# Varying a minibinder against Mucilaginibacter phosphoribosylpyrophosphate synthetase

A protein surface that mixes hydrophobic and charged groups poses a chemical problem: a binder has to cover the nonpolar side chains without leaving their polar neighbors cut off from both water and hydrogen-bond partners. This site on phosphoribosylpyrophosphate synthetase from Mucilaginibacter was such a surface. Valines and isoleucines from helix and strand lay among aspartates and histidines, bordered by largely polar loops.

The binder had 83 residues, and each variant was compared with the running best. Every structure described here, and every gain, loss or tie, was estimated by computation and not measured.

Target sequence: MNISSKHHRKLNSAITRRVIELHSKGYDQDFMMQTNRLLCIQNNEDFAASAVQIRVVDQGYDHVDGCFKYIHTIDTFNGQKGVLIADGIFTNAVIH

Starting binder: MILDDEEVKKLRKIVEKYKGKIGSLAYAAVRNGVMERDIEPEEVLNFLKKRAEKFGGDEAKFYEEVKKAIEEVEKKQAAEANQ

Folding the sequences together gives this model.
């Protein structure tokens, strides 16, 4: 994909600014997806996907990795709020 | 502020030093934002400061190293502007 430096700046800036915006709204924990479980990096607490609310709220192209990234908000049953950035889209509807 | 290639290389060393030790949000803000010159470093420093205050540990060490690197750039550019 050939994108001007100005266009690249917009795409990368959108990802970073969205993360900062979500952080300011209380989504300040980092989550990782591990085999259909969500790990909160800050305290190593993991959650079954059924124990969280997952919502895709934005996407952006990561020019360094050469792929789209999808920004999810995570709300846990015990009140933790965080962000999952992943190459794929995750929703609550998939988990058994 | 515009970082030159040497200043970006300094940040790359810091980012790699803390990879796997800090949250992905802090890592991405510097790697994808500051190093790609897509966001003003001051906005990211404010974000990292809030994380350092809340989480401490390696998040705080990362903030201090990134902050120091950006402050060196600020001093250099301020000195050049005053000459």
């Amino acid at each position: 994909m050939n994108i001007s430096s100005k266009h690249h700046r917009k795409l990368n800036s959108a990802i970073t600014r969205r993360v900062i915006e979500l952080h300011s709204k209380g989504y300040d924990q980092d989550f990782m997806m591990q085999t259909n479980r969500l790990l909160c990096i800050q305290n190593n607490e993991d959650f079954a996907a059924s124990a969280v609310q997952i919502r895709v709220v934005d996407q952006g192209y990561d020019h360094v990795d050469g792929c789209f990234k999808y920004i999810h908000t995570i709300d846990t049953f015990n009140g933790q709020k965080g962000v999952l950035i992943a190459d794929g889209i995750f929703t609550n509807a998939v988990i058994h | 502020m515009i970082l030159d290639d040497e200043e970006v290389k300094k940040l790359r060393k810091i980012v790699e030093k803390y990879k796997g030790k800090i949250g992905s949000l802090a890592y991405a803000a510097v790697r994808n934002g500051v190093m790609e010159r897509d966001i003003e470093p001051e906005e990211v420093l404010n974000f990292l400061k809030k994380r350092a205050e809340k989480f401490g540990g390696d998040e705080a060490k990362f903030y201090e190293e990134v902050k120091k690197a950006i402050e060196e750039v600020e001093k250099k550019q301020a000195a050049e502007a005053n000459q």

The starting binder engaged the site through helix 2, helix 3 and the loop between them. All replacements were made in the binder, and residues of the target are marked as such.

## Step 1: E43A and F47M

With E43A and F47M in helix 3, the design ranked better and became the running best. E43 had formed a salt bridge with target R17, whereas alanine only grazed target I20. Methionine, flexible and nonpolar, kept the phenylalanine's packing against target I20 and H23. The salt bridge was evidently dispensable here, although neither replacement could be credited alone.

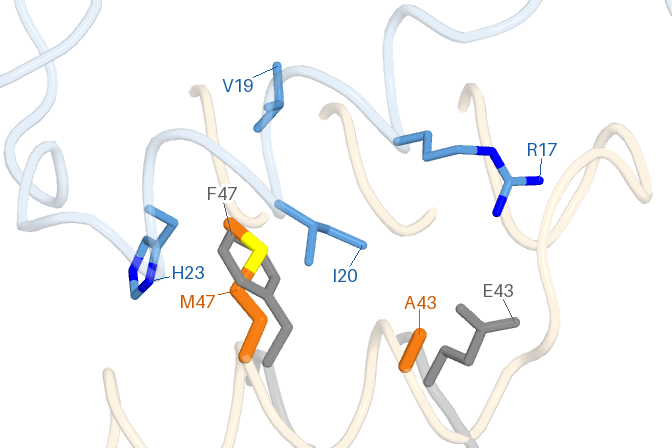
F47M and E43A beside target R17, V19, I20 and H23, with old side chains in gray, new ones in orange and target residues in blue. Dashes in these pictures mark polar contacts in a single prediction; the text goes by what most predictions agree on, which may be fewer bonds.

## Step 2: L25R and M47E

The pair L25R and M47E ranked far worse, and the variant could not be placed reliably on the target. In helix 2, L25 had rested against target V19, D28, D30 and V83, while M47 had covered target I20 and H23. Both replacements put charge at partly hydrophobic contacts, where the cost of shedding water may have gone unrepaid.

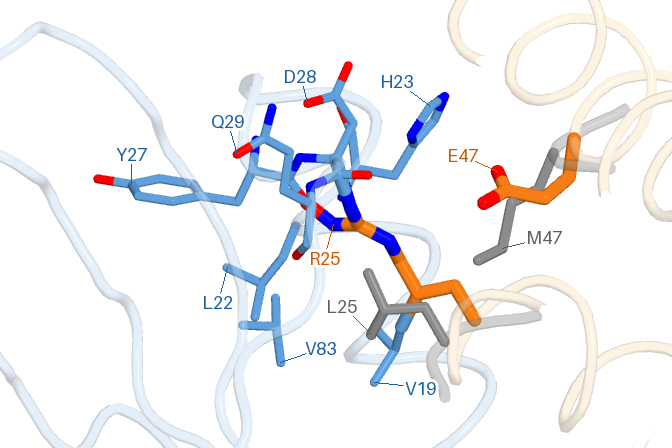
L25R and M47E with target V19, H23, D28 and V83.

## Step 3: A29L

A29L underperformed in silico. Alanine in helix 2 had made only slight contact with target T16, and leucine reached target I20. Meanwhile, hydrogen bonds from binder N32 to target D62 and from binder R51 to target H23 disappeared. The added bulk may have disturbed the fit by more than the new packing was worth.

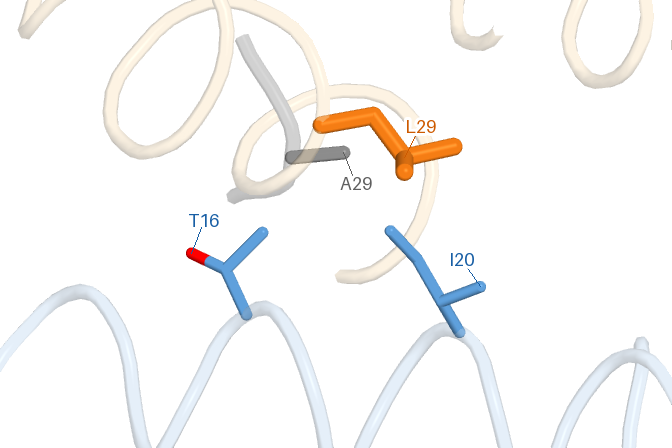
A29L near target T16 and I20.

## Step 4: L25S

L25S gave a far better predicted binder and was carried forward. Serine retained the leucine's contacts with target V19 and V83 and its backbone hydrogen bond to target D30, while adding hydrogen bonds to target H23 and D30. A small hydroxyl group seemed well suited to this boundary between nonpolar and polar surface. The gain came despite losses elsewhere, including hydrogen bonds from binder S24 and N32 to target D30 and D62, respectively.

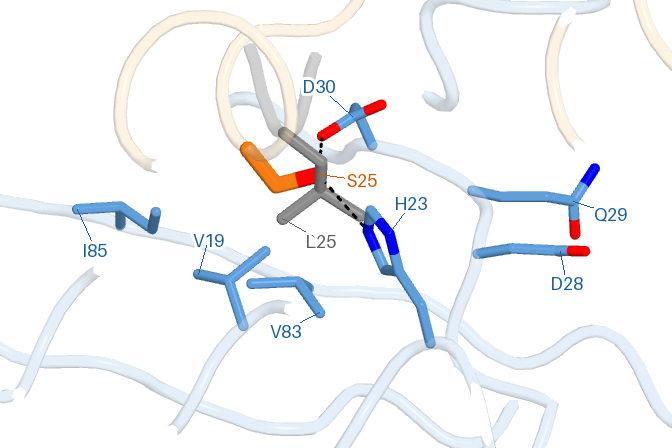
L25S among target V19, H23, D30 and V83.

## Step 5: M35L

M35L was predicted to be tolerated, ranking about level with the running best. Methionine in helix 2 had lain against target V64, and leucine met the adjacent target H63, while binder N32 regained its hydrogen bond to target D62. Trading one loop contact for another brought no clear benefit, so M35 stayed.

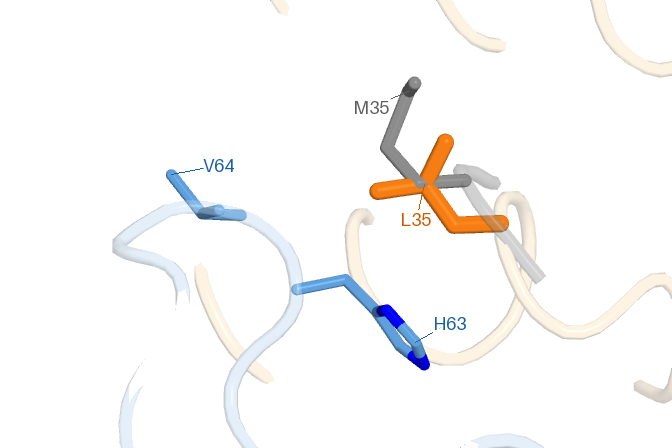
M35L beside target H63 and V64.

## Step 6: S25D and K54E

Together, S25D and K54E were predicted to be severely damaging, and no dependable binding mode emerged. S25 had hydrogen-bonded to target D30, and K54 in helix 3 had formed a salt bridge with target D28. Each replacement would set a carboxylate opposite an aspartate, making repulsion a plausible cause.

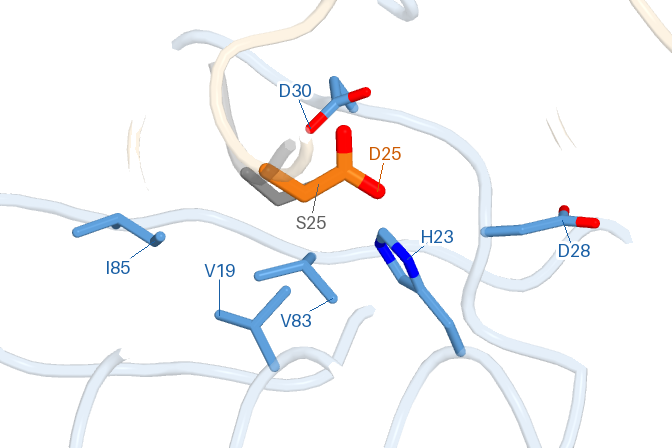
S25D, with the variant laid onto the earlier design's pose, near target V19, H23, D28 and D30.

## Step 7: G23N, S24N and S25R

The variant carrying G23N, S24N and S25R ranked far worse, with its position on the target left uncertain. Loop residue G23 had skimmed target D30 and Q42, and both serines had made backbone hydrogen bonds to target D30. Arginine could in principle pair with that aspartate, but may have been too long for the space. Losing the glycine could also have strained the entry into helix 2.

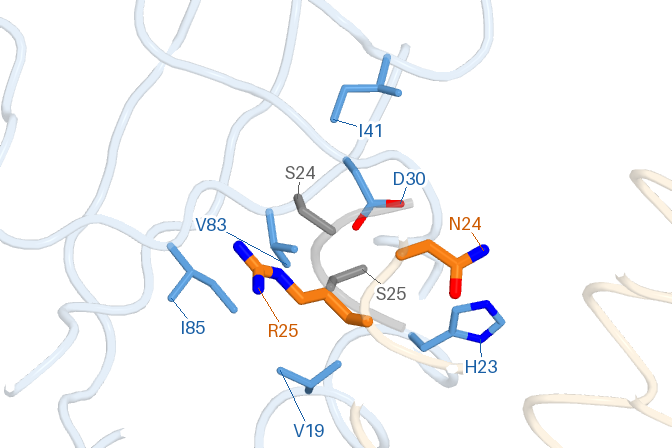
S25R and S24N with target V19, H23, D30 and I41.

## Step 8: E36T

E36T outperformed the running best in silico and took its place. Glutamate in helix 2 had touched target N12, S13 and H63. The shorter, neutral threonine kept target S13 and H63, and binder N32 gained packing against target D62. A closer fit near these loops was possible, though the contacts offered only a partial explanation.

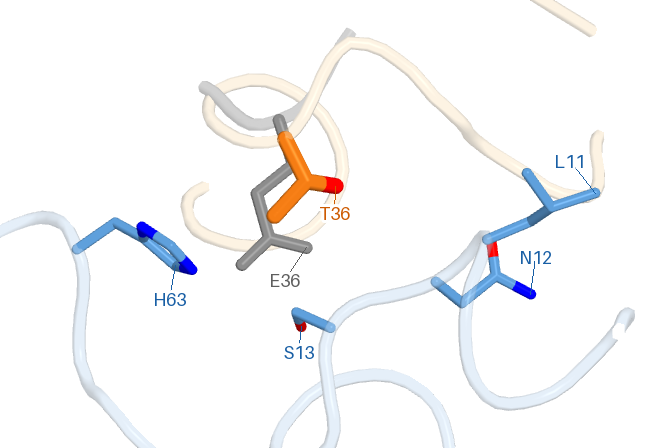
E36T near target L11, N12, S13 and H63.

## Step 9: S24L

The S24L variant was expected to be a weaker binder. In the running best, S24 had only brushed target D30 and I41. Leucine reached target I85 and made a backbone hydrogen bond to target D30, but the binder shifted. Its S25 lost both the hydrogen bond to target H23 and the packing against target V19 and V83, which probably outweighed the gains.

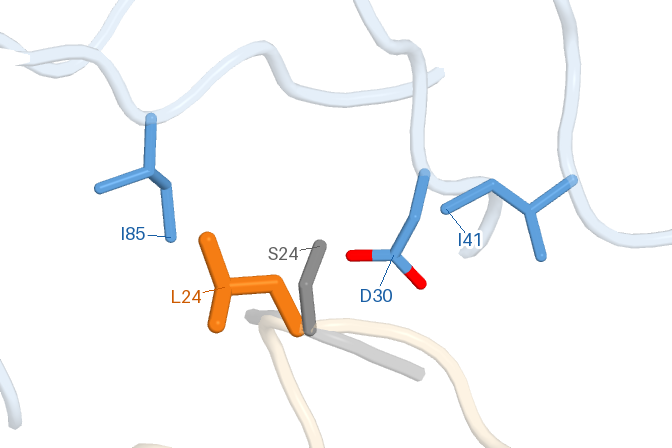
S24L beside target D30, I41 and I85.

## Step 10: A28L, N32F and F55L

Combining A28L, N32F and F55L produced a far poorer predicted binder. L28 settled against target I15 and I85, and F32 spread over a patch including target I15, Y61 and D62, giving up the asparagine's hydrogen bonds to target D62 and the target H63 backbone. L55 kept target Q42 but lost target D28. The binder also moved, drawing S25 off target V19 and V83. Added hydrophobic contact apparently could not compensate.

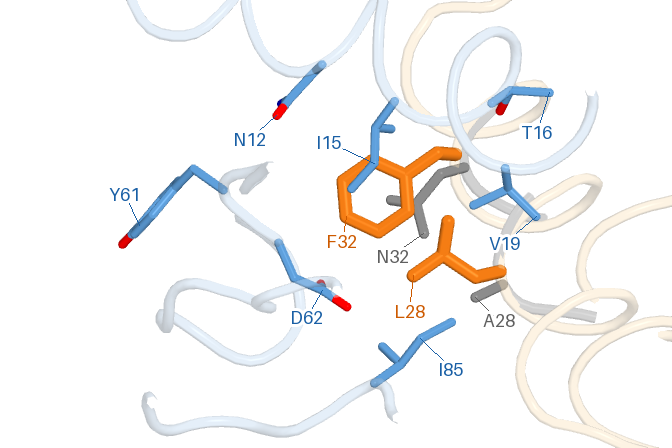
N32F and A28L among target I15, Y61, D62 and I85.

## Step 11: S24D, A28Y and M47F

S24D, A28Y and M47F ranked worse as a group. Tyrosine reached target I15, K69 and I85, where alanine had made little contact, and F47 covered the same residues as methionine. D24 stayed marginal, near the like-charged target D30. As the binder shifted, its S25 lost target H23 and V83, and its E59 approached target D30. Crowding and repulsion may both have contributed.

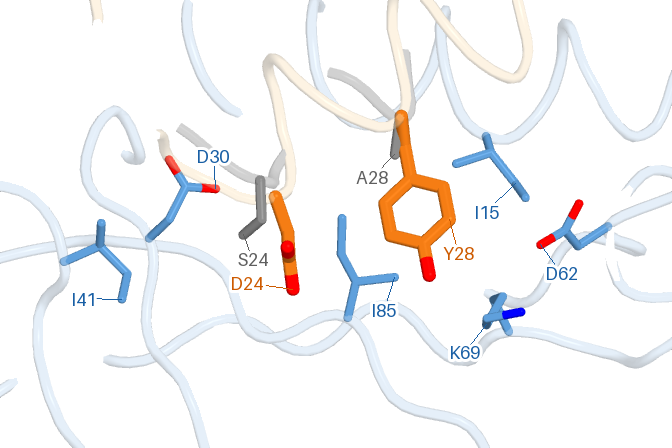
A28Y and S24D with target I15, D30, K69 and I85.

## Step 12: Y27F

Y27F was predicted to be damaging. Tyrosine in helix 2 had only just reached target V64, and phenylalanine made no consistent contact. The binder nevertheless changed position, and its S25 lost interactions with target V19, H23 and V83. The contacts did not reveal why removing this peripheral hydroxyl mattered.

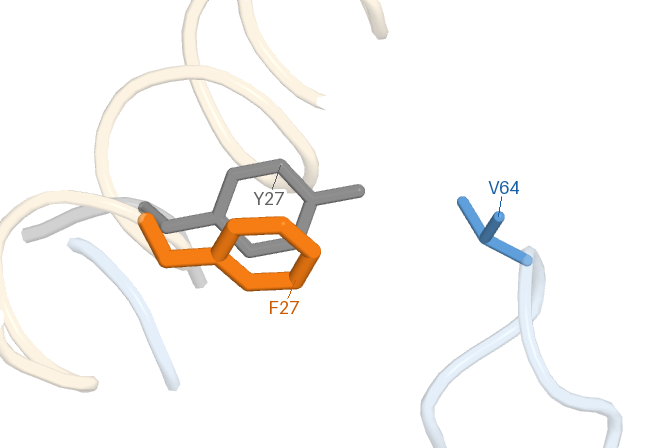
Y27F near target V64.

## Step 13: D38M

With D38M, the design underperformed in silico. This loop aspartate had lightly touched target L11 and N12. Methionine packed against target L11, but binder A43 lost contact with target I20. A nonpolar side chain may have been a poor exchange at what was probably a water-exposed edge.

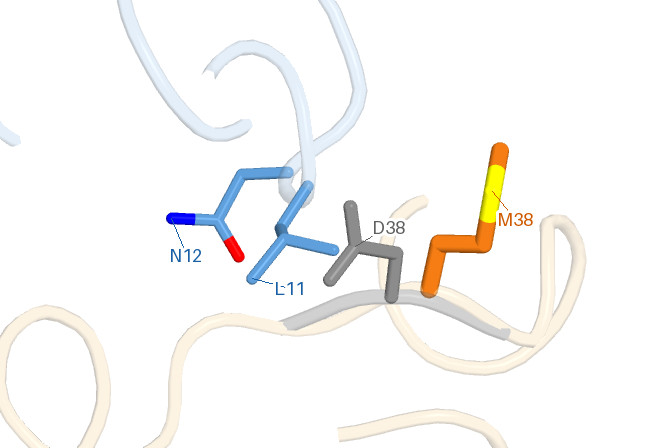
D38M beside target L11 and N12.

## Step 14: T36K, D38A and A43R

T36K, D38A and A43R yielded a poorer predicted binder. Lysine lost the threonine's packing against target S13 and H63, and A38 scarcely met the target. R43 gave up the alanine's contact with target I20 and sat near target R17, where the positive charges probably repelled. Binder S25 also lost its hold on target V19, H23 and V83.

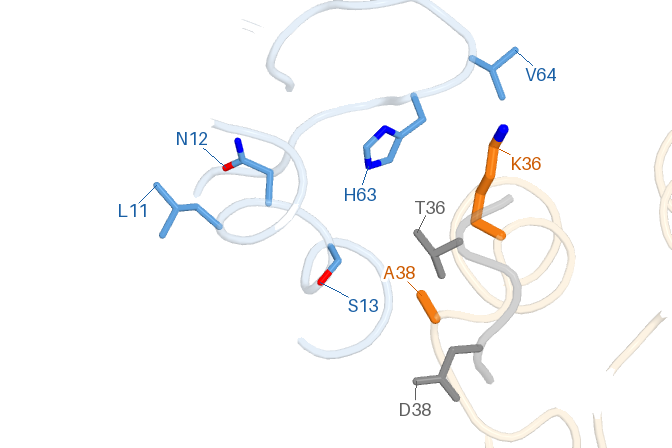
D38A and T36K with target N12, S13, H63 and V64.

## Step 15: G33S and F55K

The combination of G33S and F55K ranked worse. Serine in helix 2 preserved the glycine's backbone hydrogen bond to target T16 and added packing there. In helix 3, lysine exchanged aromatic packing against target D28 and Q42 for hydrogen bonds to target Q29 and the target D28 backbone. Surface hydrogen bonds compete with water and may have been worth less than the ring, though the serine could also have been responsible.

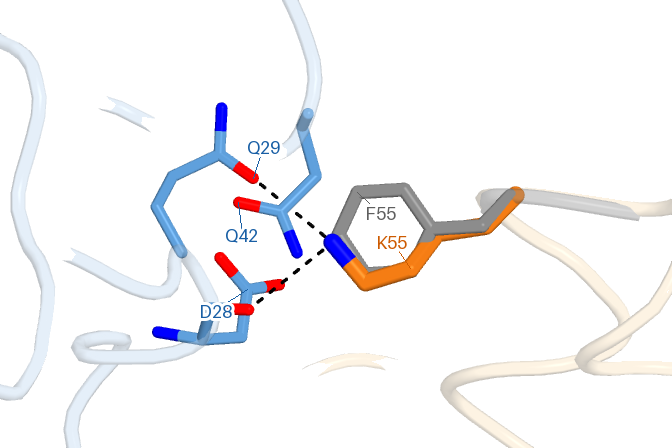
F55K near target D28, Q29 and Q42.

## Step 16: R31L, N32K and R51Y

A design with R31L, N32K and R51Y was expected to be a much weaker binder, and it gave no trustworthy model of the complex. R31 had leaned on target V64, and N32 had hydrogen-bonded to target D62 and H63. R51 had combined packing against target H23, a hydrogen bond to the target D28 backbone and a salt bridge with target D30. Disrupting polar contacts on both helices at once was a likely cause.

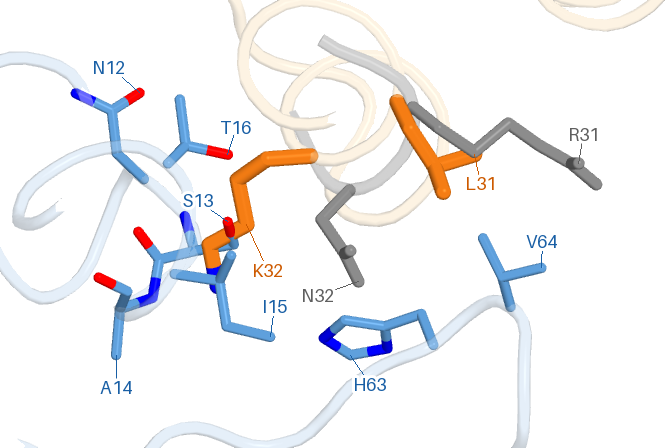
N32K and R31L, with the variant laid onto the earlier design's pose, near target I15, T16, H63 and V64.

## Step 17: A28I, A29Q and K54H

A28I, A29Q and K54H underperformed by a wide margin in silico, leaving the binding geometry unresolved. A29 had sat against target T16 and V19, and A28 near target I15 and I85, so larger side chains might have held helix 2 away from the surface. Histidine, mostly uncharged at neutral pH, was also unlikely to preserve the lysine's salt bridge with target D28.

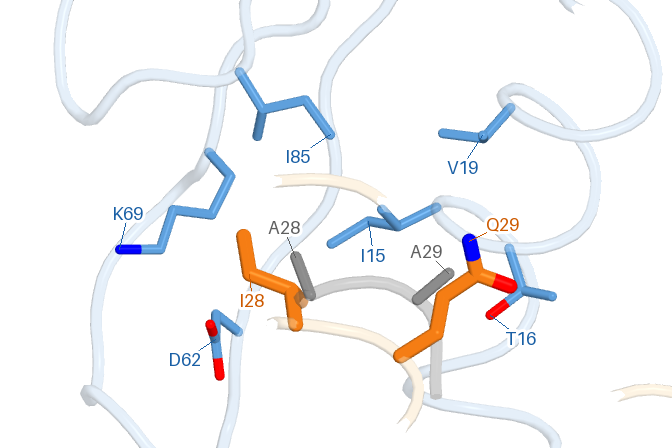
A29Q and A28I among target I15, T16, V19 and I85.

## Step 18: R31Y, G33A and T36E

R31Y, G33A and T36E were jointly predicted to be advantageous, and all were carried forward. Tyrosine extended the arginine's contact with target V64 to target H63, while A33 kept the backbone hydrogen bond to target T16. E36 regained target N12 and now hydrogen-bonded to target H63. Because threonine had outranked glutamate in step 8, either the preference at position 36 depended on its neighbors or the other replacements outweighed a cost.

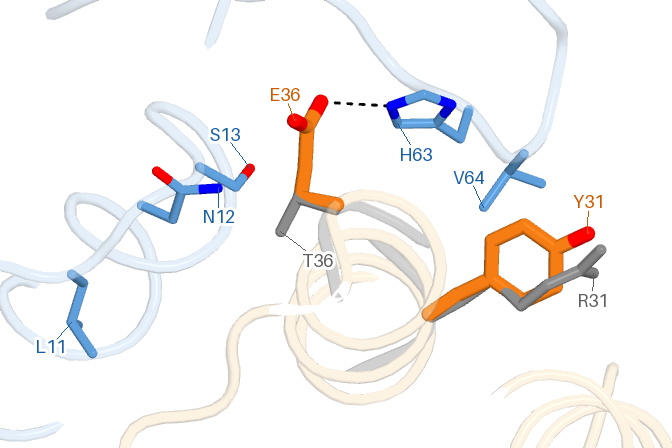
T36E and R31Y with target N12, S13, H63 and V64.

## Step 19: Y31V, N32L and R51H

After Y31V, N32L and R51H, the design ranked far worse. Valine kept target V64 but lost target H63. Leucine touched target I15 in place of the asparagine's hydrogen bonds to target D62 and H63. Histidine still met target H23 and D28, but lacked the salt bridge to target D30. The lost polar pairings probably mattered, although their separate effects were unknown.

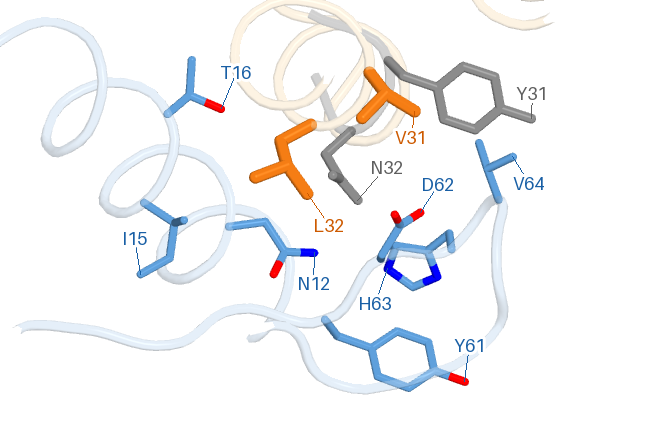
N32L and Y31V near target I15, D62, H63 and V64.

## The resulting design

The overall best was the design from step 18, which ranked far better than the start and had a confidently predicted interface. It carried L25S, R31Y, G33A, E43A and F47M, with position 36 back at glutamate.

Final binder: MILDDEEVKKLRKIVEKYKGKIGSSAYAAVYNAVMERDIEPEAVLNMLKKRAEKFGGDEAKFYEEVKKAIEEVEKKQAAEANQ

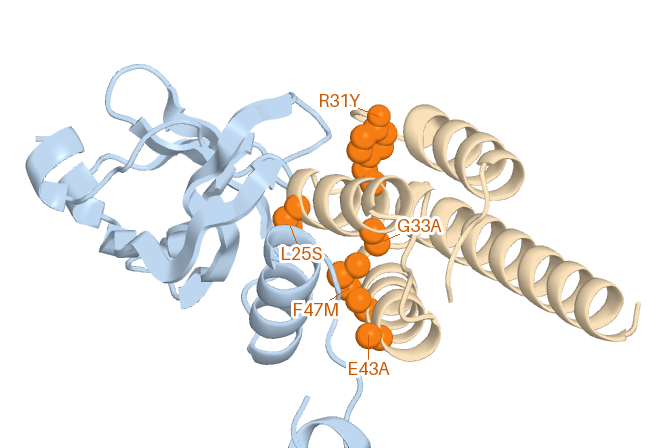
The whole final complex, with the target in pale blue, the binder in pale orange and side chains that differ from the start as orange spheres.

## What this target wanted from a binder

The predictions most clearly favored a small hydrogen-bonding side chain at binder position 25, where serine joined target H23 and D30 while touching target V19 and V83. Every variant with a charge there ranked far worse, though each carried other replacements too. Variants that kept S25 but loosened its contacts also fell behind.

Along the rest of helix 2, the predictions favored serine at 24, alanine at 28 and 29, and glycine or alanine at 33, consistent with a close approach to the target. Toward target D62, H63 and V64, they favored a hydrogen-bonding asparagine at 32 and tyrosines at 27 and 31, with the evidence for 31 and 32 coming only from combined replacements. Position 35 accepted methionine or leucine, and position 36 threonine or glutamate.

On helix 3, the favored designs placed nonpolar A43 and M47 against target I20, positive R51 and K54 opposite target D30 and D28, and aromatic F55 against target D28 and Q42. These preferences also rested on grouped replacements. Overall, the predictions argued against acids facing the target's aspartates, positive charge beside target R17, and hydrophobic bulk that gained contact at the expense of existing hydrogen bonds.